# Mutating a minibinder against an enterococcal N-acetyltransferase domain

The target was an N-acetyltransferase domain-containing protein from Enterococcus.

Target sequence: MFQKLDLSNDEIAQEVYRIQKSAYLIEAELLGTDEIPPLQESYESLQAVDELFIGSYHDSKLVGILSYKIEGSTLDIYRLFVDPRVFRQGIGRQLLDYVNQRHSECKKMIVSTGHKNLPAIQFYTKHGFEKESEVILSENLTIINFIKKI

Starting binder sequence: MSELIEELMELFEEALEELEEAGDEERVERYRSVVNEFQRLLARILREGVDIESLWRLYRAFRRVERFFRNPELRERALEVFRRLARRFEEAEQ

Folding the sequences together gives this model.
């Protein structure tokens, strides 16, 4: 069950923040570093973003989040994470399908992830995204830009 | 560093001029908004220093500006100037 999320509501924002931290802490353990932008984000930064948020609910509990912006006919994915207690249930794929369906006027989706984030790279590749470019920003941050025509 | 910032802002102005010639006022307004956001994030870095989260956010804001560029050569120059600026931030934290 999918819902638009209003992050000006503190209860919703706190739950989004909790799930974001939980999901990226697991990612940090897998990568051997906590230098991961979503893990370093403060609650105040998260609550202040100008992004559209969609939540996936199971048994009235928020379990997955996708955030994005629309620019022309492009859907630009900013965040996609799932409560670790419920992964392996295809929630990330369901969120992608939902936003794609909701914005049928868009002709492509794009997303960026860190070069070392192998789970994210594998996830987007599995779901039809292709590497469009790679940008070295610093010794610790190289970005892969993905595109999927829809 | 100020030299790279000035060069990047000049490139953003060239892109604005191209958008204004096309006559799409709504698109011009959106462009100004994304440039404003980039400048706000940049100013914050200049005051507080850079970390991986702020560099990531600055890049995302830059990319949003870049998508308005119609001229591929201008886009390539802007990306190169941005990458040099990012490198200068890393060197300053060294």
């Amino acid at each position: 069950m999918f819902q638009k999320l209003d992050l000006s509501n503190d209860e919703i924002a706190q739950e989004v923040y909790r799930i974001q931290k939980s999901a990226y802490l697991i990612e940090a353990e897998l990568l051997g570093t906590d230098e991961i932008p979503p893990l370093q984000e403060s609650y105040e930064s998260l609550q202040a973003v100008d992004e559209l948020f969609i939540g996936s609910y199971h048994d009235s509990k928020l379990v997955g989040i996708l955030s994005y912006k629309i620019e022309g006919s492009t859907l630009d994915i900013y965040r996609l994470f799932v409560d670790p207690r419920v992964f392996r249930q295809g929630i990330g794929r369901q969120l992608l399908d939902y936003v794609n369906q909701r914005h049928s006027e868009c002709k492509k989706m794009i997303v960026s992830t860190g070069h070392k984030n192998l789970p994210a790279i594998q996830f987007y590749t599995k779901h039809g995204f292709e590497k469009e470019s790679e940008v070295i920003l610093s010794e610790n941050l190289t970005i892969i830009n993905f595109i999927k025509k829809i | 560093m100020s030299e790279l910032i000035e060069e990047l802002m000049e490139l953003f102005e060239e892109a604005l001029e191209e958008l204004e010639e096309a006559g799409d006022e709504e698109r011009v307004e959106r462009y100004r908004s994304v440039v404003n956001e980039f400048q706000r994030l940049l100013a914050r870095i200049l005051r507080e220093g850079v970390d991986i989260e702020s560099l990531w956010r600055l890049y995302r804001a830059f990319r949003r500006v870049e998508r308005f560029f119609r001229n591929p050569e201008l886009r390539e120059r802007a990306l190169e100037v941005f990458r040099r600026l990012a490198r200068r931030f890393e060197e300053a934290e060294q």

All structures and binding changes described here were predicted by computation, and none was observed experimentally.

## 1. Mutant E53S/R63K

E53S/R63K was predicted to reduce affinity. In the starting binder, Glu53 lay against target Pro37, Gln40 and Glu41, while Arg63 formed a salt bridge with target Glu132 and a hydrogen bond to Asn145. The mutant could not be placed reliably, and neither mutation could be blamed alone.

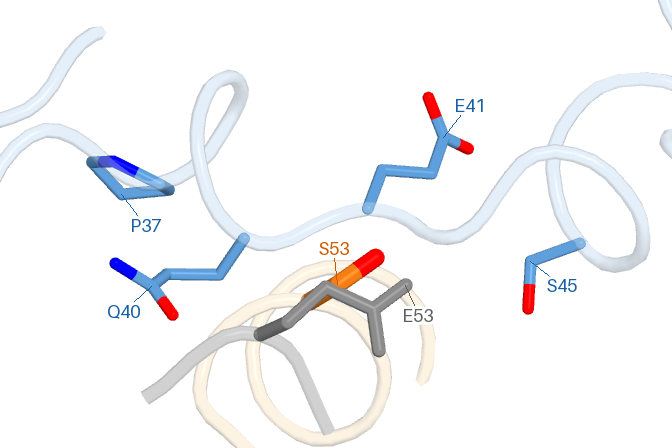
E53S beside target Pro37, Gln40 and Glu41, with the old side chain gray, the new one orange and target residues blue. The close-ups each come from a single predicted structure, whose polar contacts are dashed; the text counts only contacts that most of the models share.

## 2. Mutant E90L

In silico, the E90L mutant's affinity declined relative to the starting design. Binder Glu90 had touched target Ser138 and hydrogen-bonded to the backbone of Glu139, despite their like charges. No dependable structure emerged, but leucine's inability to make that bond may have outweighed any relief of repulsion.

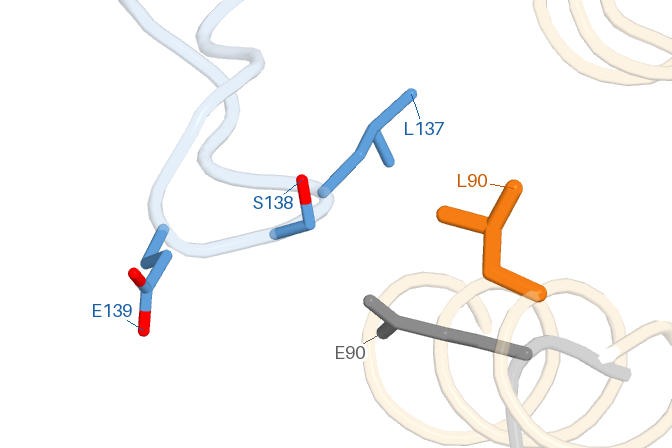
E90L beside target Leu137, Ser138 and Glu139.

## 3. Mutant L55S/R57P

The L55S/R57P mutant's predicted affinity decreased sharply. Binder Leu55 had rested on target Leu141, and binder Arg57 had paired with target Glu41. The mutant's binding geometry was uncertain. A smaller hydrophobic surface, a helix disrupted by proline, or both could have been responsible.

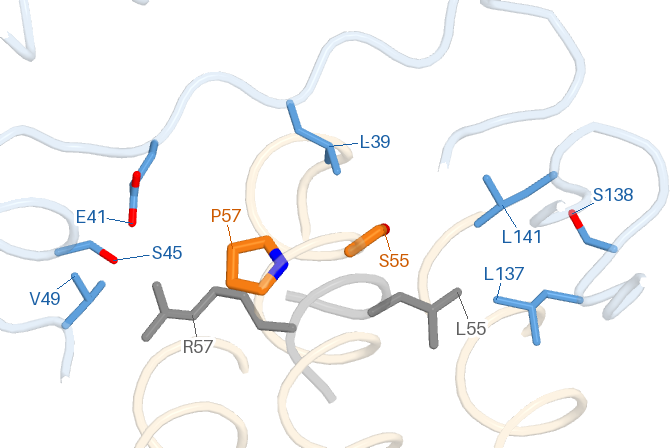
L55S/R57P with target Glu41, Leu137 and Leu141.

## 4. Mutant R57H

R57H was predicted to be roughly neutral for affinity. The salt bridge to target Glu41 disappeared, and histidine only grazed the target. Either that bridge mattered little or new contacts compensated, such as binder Glu53's hydrogen bond to target Ser45. The starting design was retained.

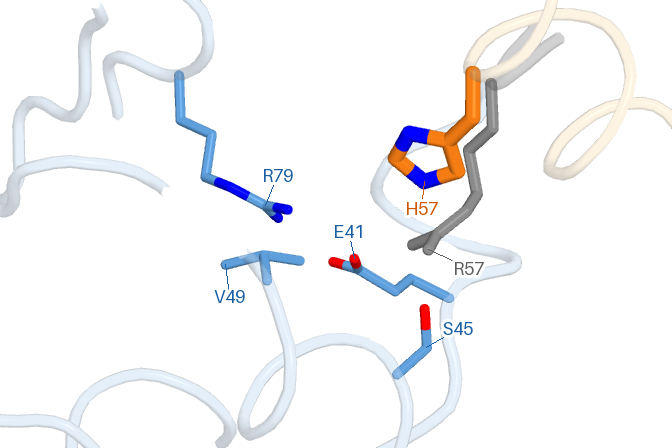
R57H near target Glu41, Ser45 and Arg79.

## 5. Mutant L55F

In silico, the L55F mutant's affinity fell far below that of the starting design, and no trustworthy bound arrangement was found. Phenylalanine preserved hydrophobicity, so its ring may have been too bulky for the space beside target Leu141.

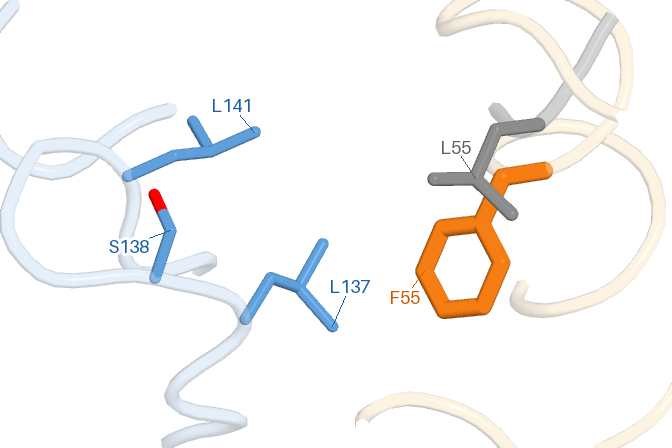
L55F near target Leu137 and Leu141.

## 6. Mutant E53F

The E53F mutant's predicted affinity increased. Like the glutamate, binder Phe53 lay against target Pro37, Gln40 and Glu41. It probably helped by removing repulsion with Glu41 and offering the proline a nonpolar face. Elsewhere, binder Phe68 reached target Glu71, while binder Leu55 left target Leu141. This became the best design so far.

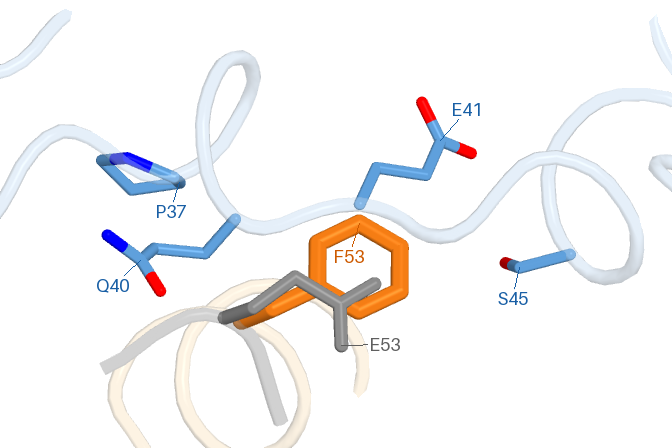
E53F beside target Pro37, Gln40 and Glu41.

## 7. Mutant I52N

I52N, added to the E53F design, was predicted to reduce affinity. Binder Ile52 had nestled among target Glu35, Pro37, Gln40 and Leu141, whereas asparagine kept only Leu141. A polar amide seemed a poor substitute for a branched hydrocarbon in this partly nonpolar site.

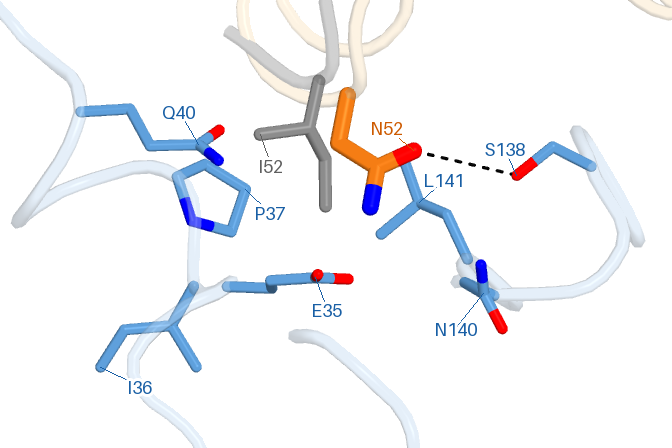
I52N among target Glu35, Pro37, Gln40 and Leu141.

## 8. Mutant R67K

In silico, the R67K mutant's affinity declined relative to the best design so far. Binder Arg67 had leaned on target Ile110, while lysine instead formed a salt bridge with target Asp76. The charge pair apparently did not repay the lost packing.

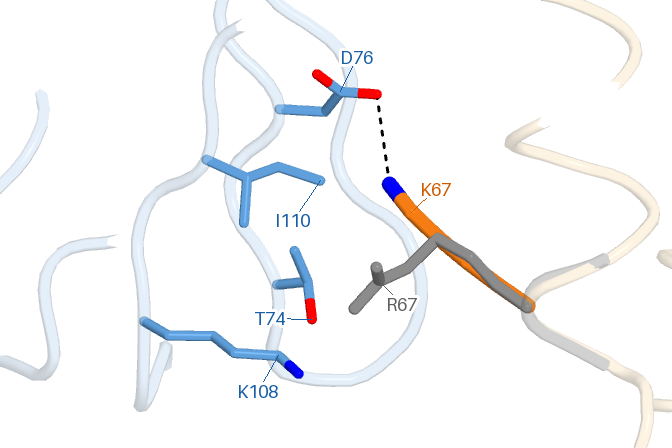
R67K near target Asp76 and Ile110.

## 9. Mutant R60F/F68L

The R60F/F68L mutant's predicted affinity dropped steeply, and its position on the target was unresolved. Binder Arg60 had paired with target Asp76, hydrogen-bonded to the Ile77 backbone and touched Tyr78 and Ser112. Phenylalanine could supply neither polar interaction, a plausible cause, although replacing binder Phe68 beside target Glu71 may also have contributed.

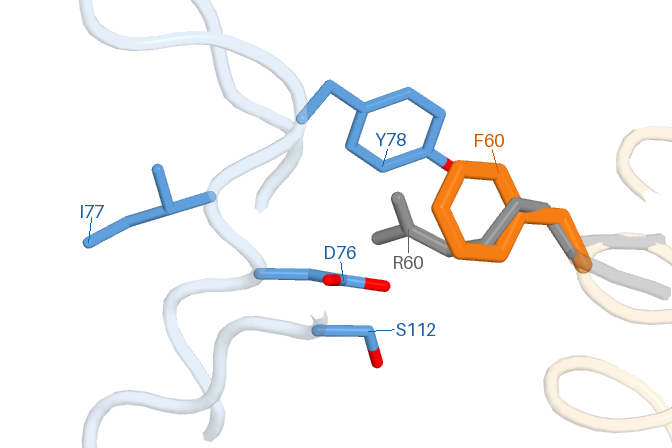
R60F near target Asp76, Ile77, Tyr78 and Ser112.

## 10. Mutant I52N/A86S

I52N/A86S was computed to weaken binding. Binder Asn52 again gave up packing against target Glu35, Pro37 and Gln40, though its backbone hydrogen-bonded to Gln40. Binder Ser86 hydrogen-bonded to the backbone of target Leu137, which alanine had only brushed. These new bonds did not rescue I52N.

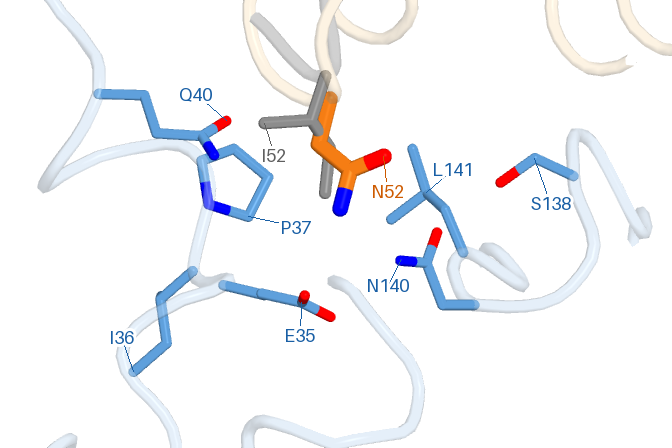
I52N with target Pro37, Gln40 and Leu141.

## 11. Mutant F53L/R60L

In silico, the F53L/R60L mutant's affinity fell far below that of the best design so far. Binder Leu53 kept target Pro37 and Gln40, trading Glu41 for Glu35 and Ile36. Binder Leu60 made no lasting contact. Losing arginine's bonds to target Asp76 and Ile77 seemed the likelier cause, though the mutations were not separated.

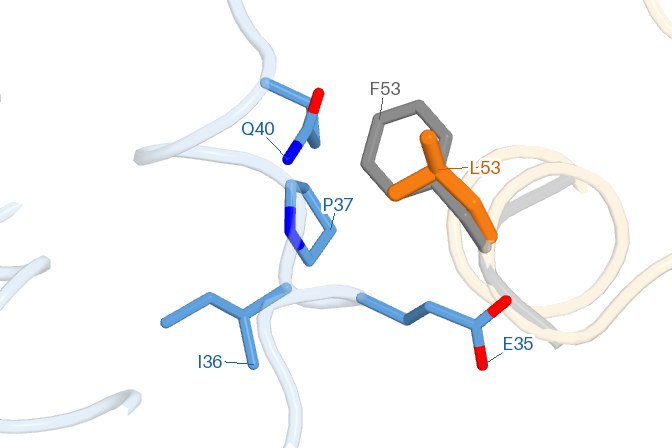
F53L near target Glu35, Ile36, Pro37 and Gln40, with the old binder superimposed on the new pose.

## 12. Mutant W56L/R60K

The W56L/R60K mutant's predicted affinity decreased. Binder Leu56 kept target Ser112 and Ile143 but exchanged Pro37 for Thr113, and the binder shifted. Its Lys60 preserved the bonds to target Asp76 and Ile77, which may explain why the decline was milder than in the double mutants with a nonpolar residue there.

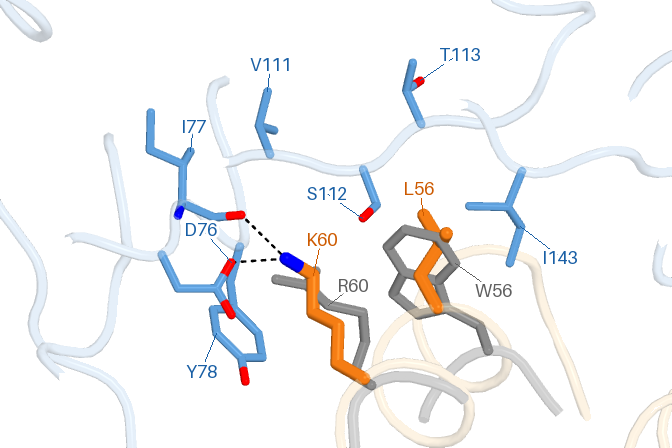
W56L/R60K with target Asp76, Ile77, Ser112 and Ile143.

## 13. Mutant I52V/Y59I

I52V/Y59I was predicted to reduce affinity greatly, and gave no reliable complex. Binder Tyr59 had covered target Leu137 and Ile143 and hydrogen-bonded to Asn145. Isoleucine lacked both its ring and its hydroxyl, while valine shortened the well-packed binder Ile52. Either loss could have mattered.

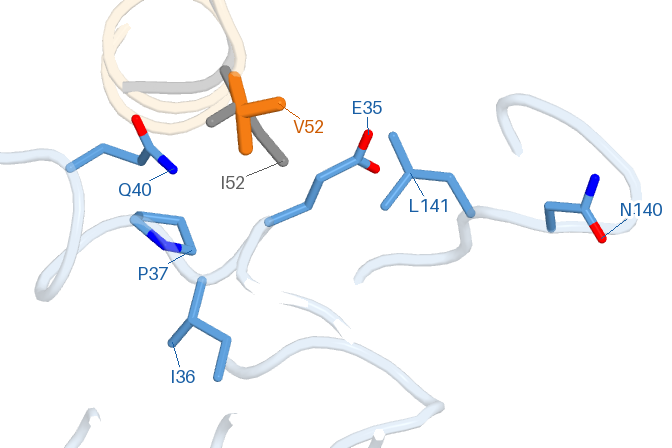
I52V among target Glu35, Pro37, Gln40 and Leu141.

## 14. Mutant R83F

In silico, the R83F mutant's affinity declined sharply relative to the best design so far. Binder Arg83 had touched target Val135 and hydrogen-bonded to the Ile136 backbone. Phenylalanine kept Val135 and added Leu137 but lost the bond. Extra hydrophobic contact apparently could not replace what arginine supplied.

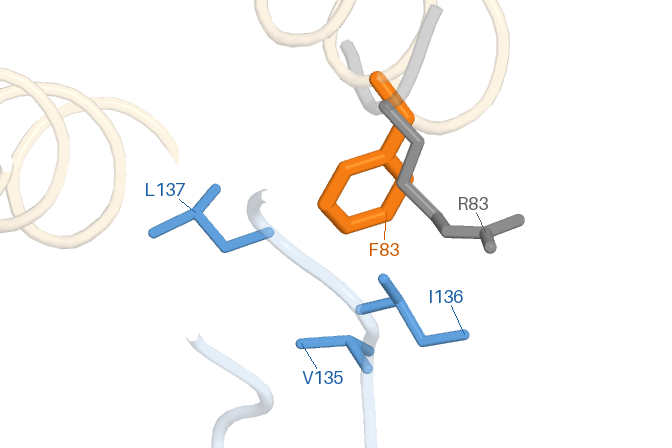
R83F beside target Val135, Ile136 and Leu137.

## 15. Mutant W56F/R87F

The W56F/R87F mutant's predicted affinity increased. Binder Phe56 retained tryptophan's contacts with target Pro37, Ser112 and Ile143 and added Thr113. Binder Arg87 had scarcely reached target Leu137, whereas Phe87 spread over Ile136, Leu137 and Ser138. Binder Leu55 and Ala86 also settled against target Leu141 and Leu137, respectively.

Better coverage of this hydrophobic surface probably helped, though neither mutation could be credited alone. Both joined E53F in the best design so far.

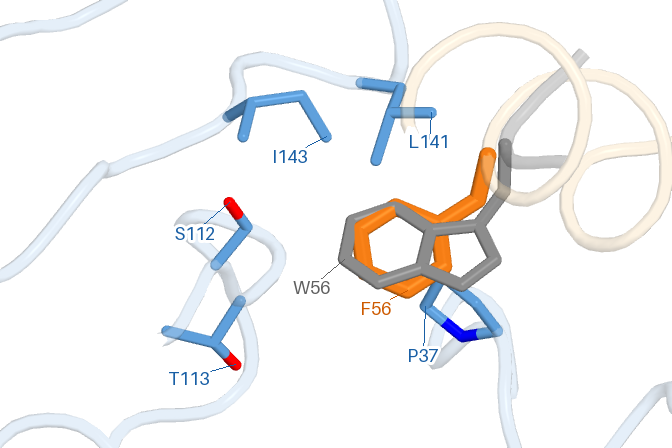
W56F among target Pro37, Ser112, Thr113 and Ile143.

## 16. Mutant R83Y

R83Y was predicted to weaken binding greatly. In the best design so far, binder Arg83 touched only target Val135. Tyrosine kept that contact and added packing and a hydrogen bond to the backbone at target Ile136, while binder Phe82 lost target Leu137. The contacts did not explain so large a decline. Since both aromatic replacements fared badly, arginine's charge or flexibility may have mattered more than the hydrogen bond.

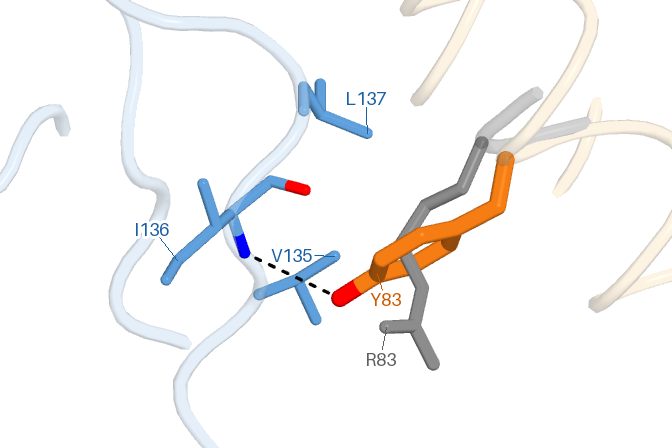
R83Y beside target Val135, Ile136 and Leu137.

## 17. Mutant R63S

In silico, the R63S mutant's affinity improved over the best design so far. Binder Arg63's salt bridge with target Glu132 vanished, and serine made no persistent contact. Elsewhere, binder Arg27 paired with target Glu71, binder Arg44 hydrogen-bonded to the backbone of target Gln40, and binder Ile52 left target Glu35, Pro37 and Gln40. The benefit was probably indirect, with the smaller side chain letting the binder seat differently. R63S was kept.

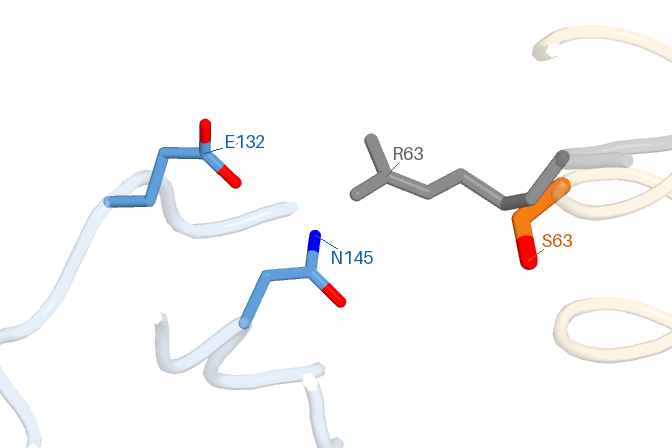
R63S near target Glu132 and Asn145.

## The final design and what the predictions favored

The best design overall carried E53F/W56F/R63S/R87F. It was predicted to bind far better than the start, with a confidently modelled interface.

Final binder sequence: MSELIEELMELFEEALEELEEAGDEERVERYRSVVNEFQRLLARILREGVDIFSLFRLYRAFSRVERFFRNPELRERALEVFRRLAFRFEEAEQ

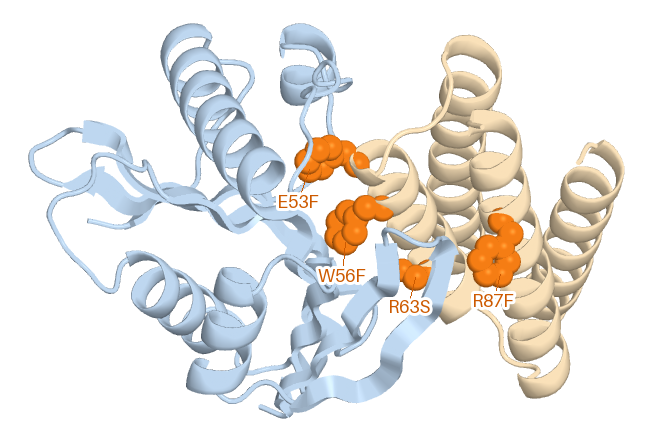
The final complex, with the target pale blue, the binder pale orange and the side chains that differ from the start as orange spheres.

The predictions favored well-fitted hydrophobic side chains on two target surfaces. On one, binder Phe53 finally lay against target Tyr24, Glu27, Ala28, Leu31 and Pro37, with binder Ile52 spanning target Leu31 and Leu141. On the other, binder Leu55, Phe56, Tyr59 and Phe87 covered the target strands bearing Leu137, Leu141 and Ile143.

Around this packing, they favored a positive residue at binder position 60, with arginine engaging target Asp76 and the Ile77 backbone. They also favored keeping binder Arg67 on target Ile110, and binder Arg83 and Glu90 at the backbones of target Ile136 and Glu139. Binder position 63 did better with a small serine, and the salt bridge from position 57 appeared dispensable.

The single mutations to avoid, by these predictions, were a polar asparagine at binder position 52, a bulky phenylalanine at 55, lysine at 67, an aromatic ring at 83 and leucine at 90. Proline at 57, isoleucine at 59 and nonpolar residues at 60 were also suspect, though tested only in double mutants.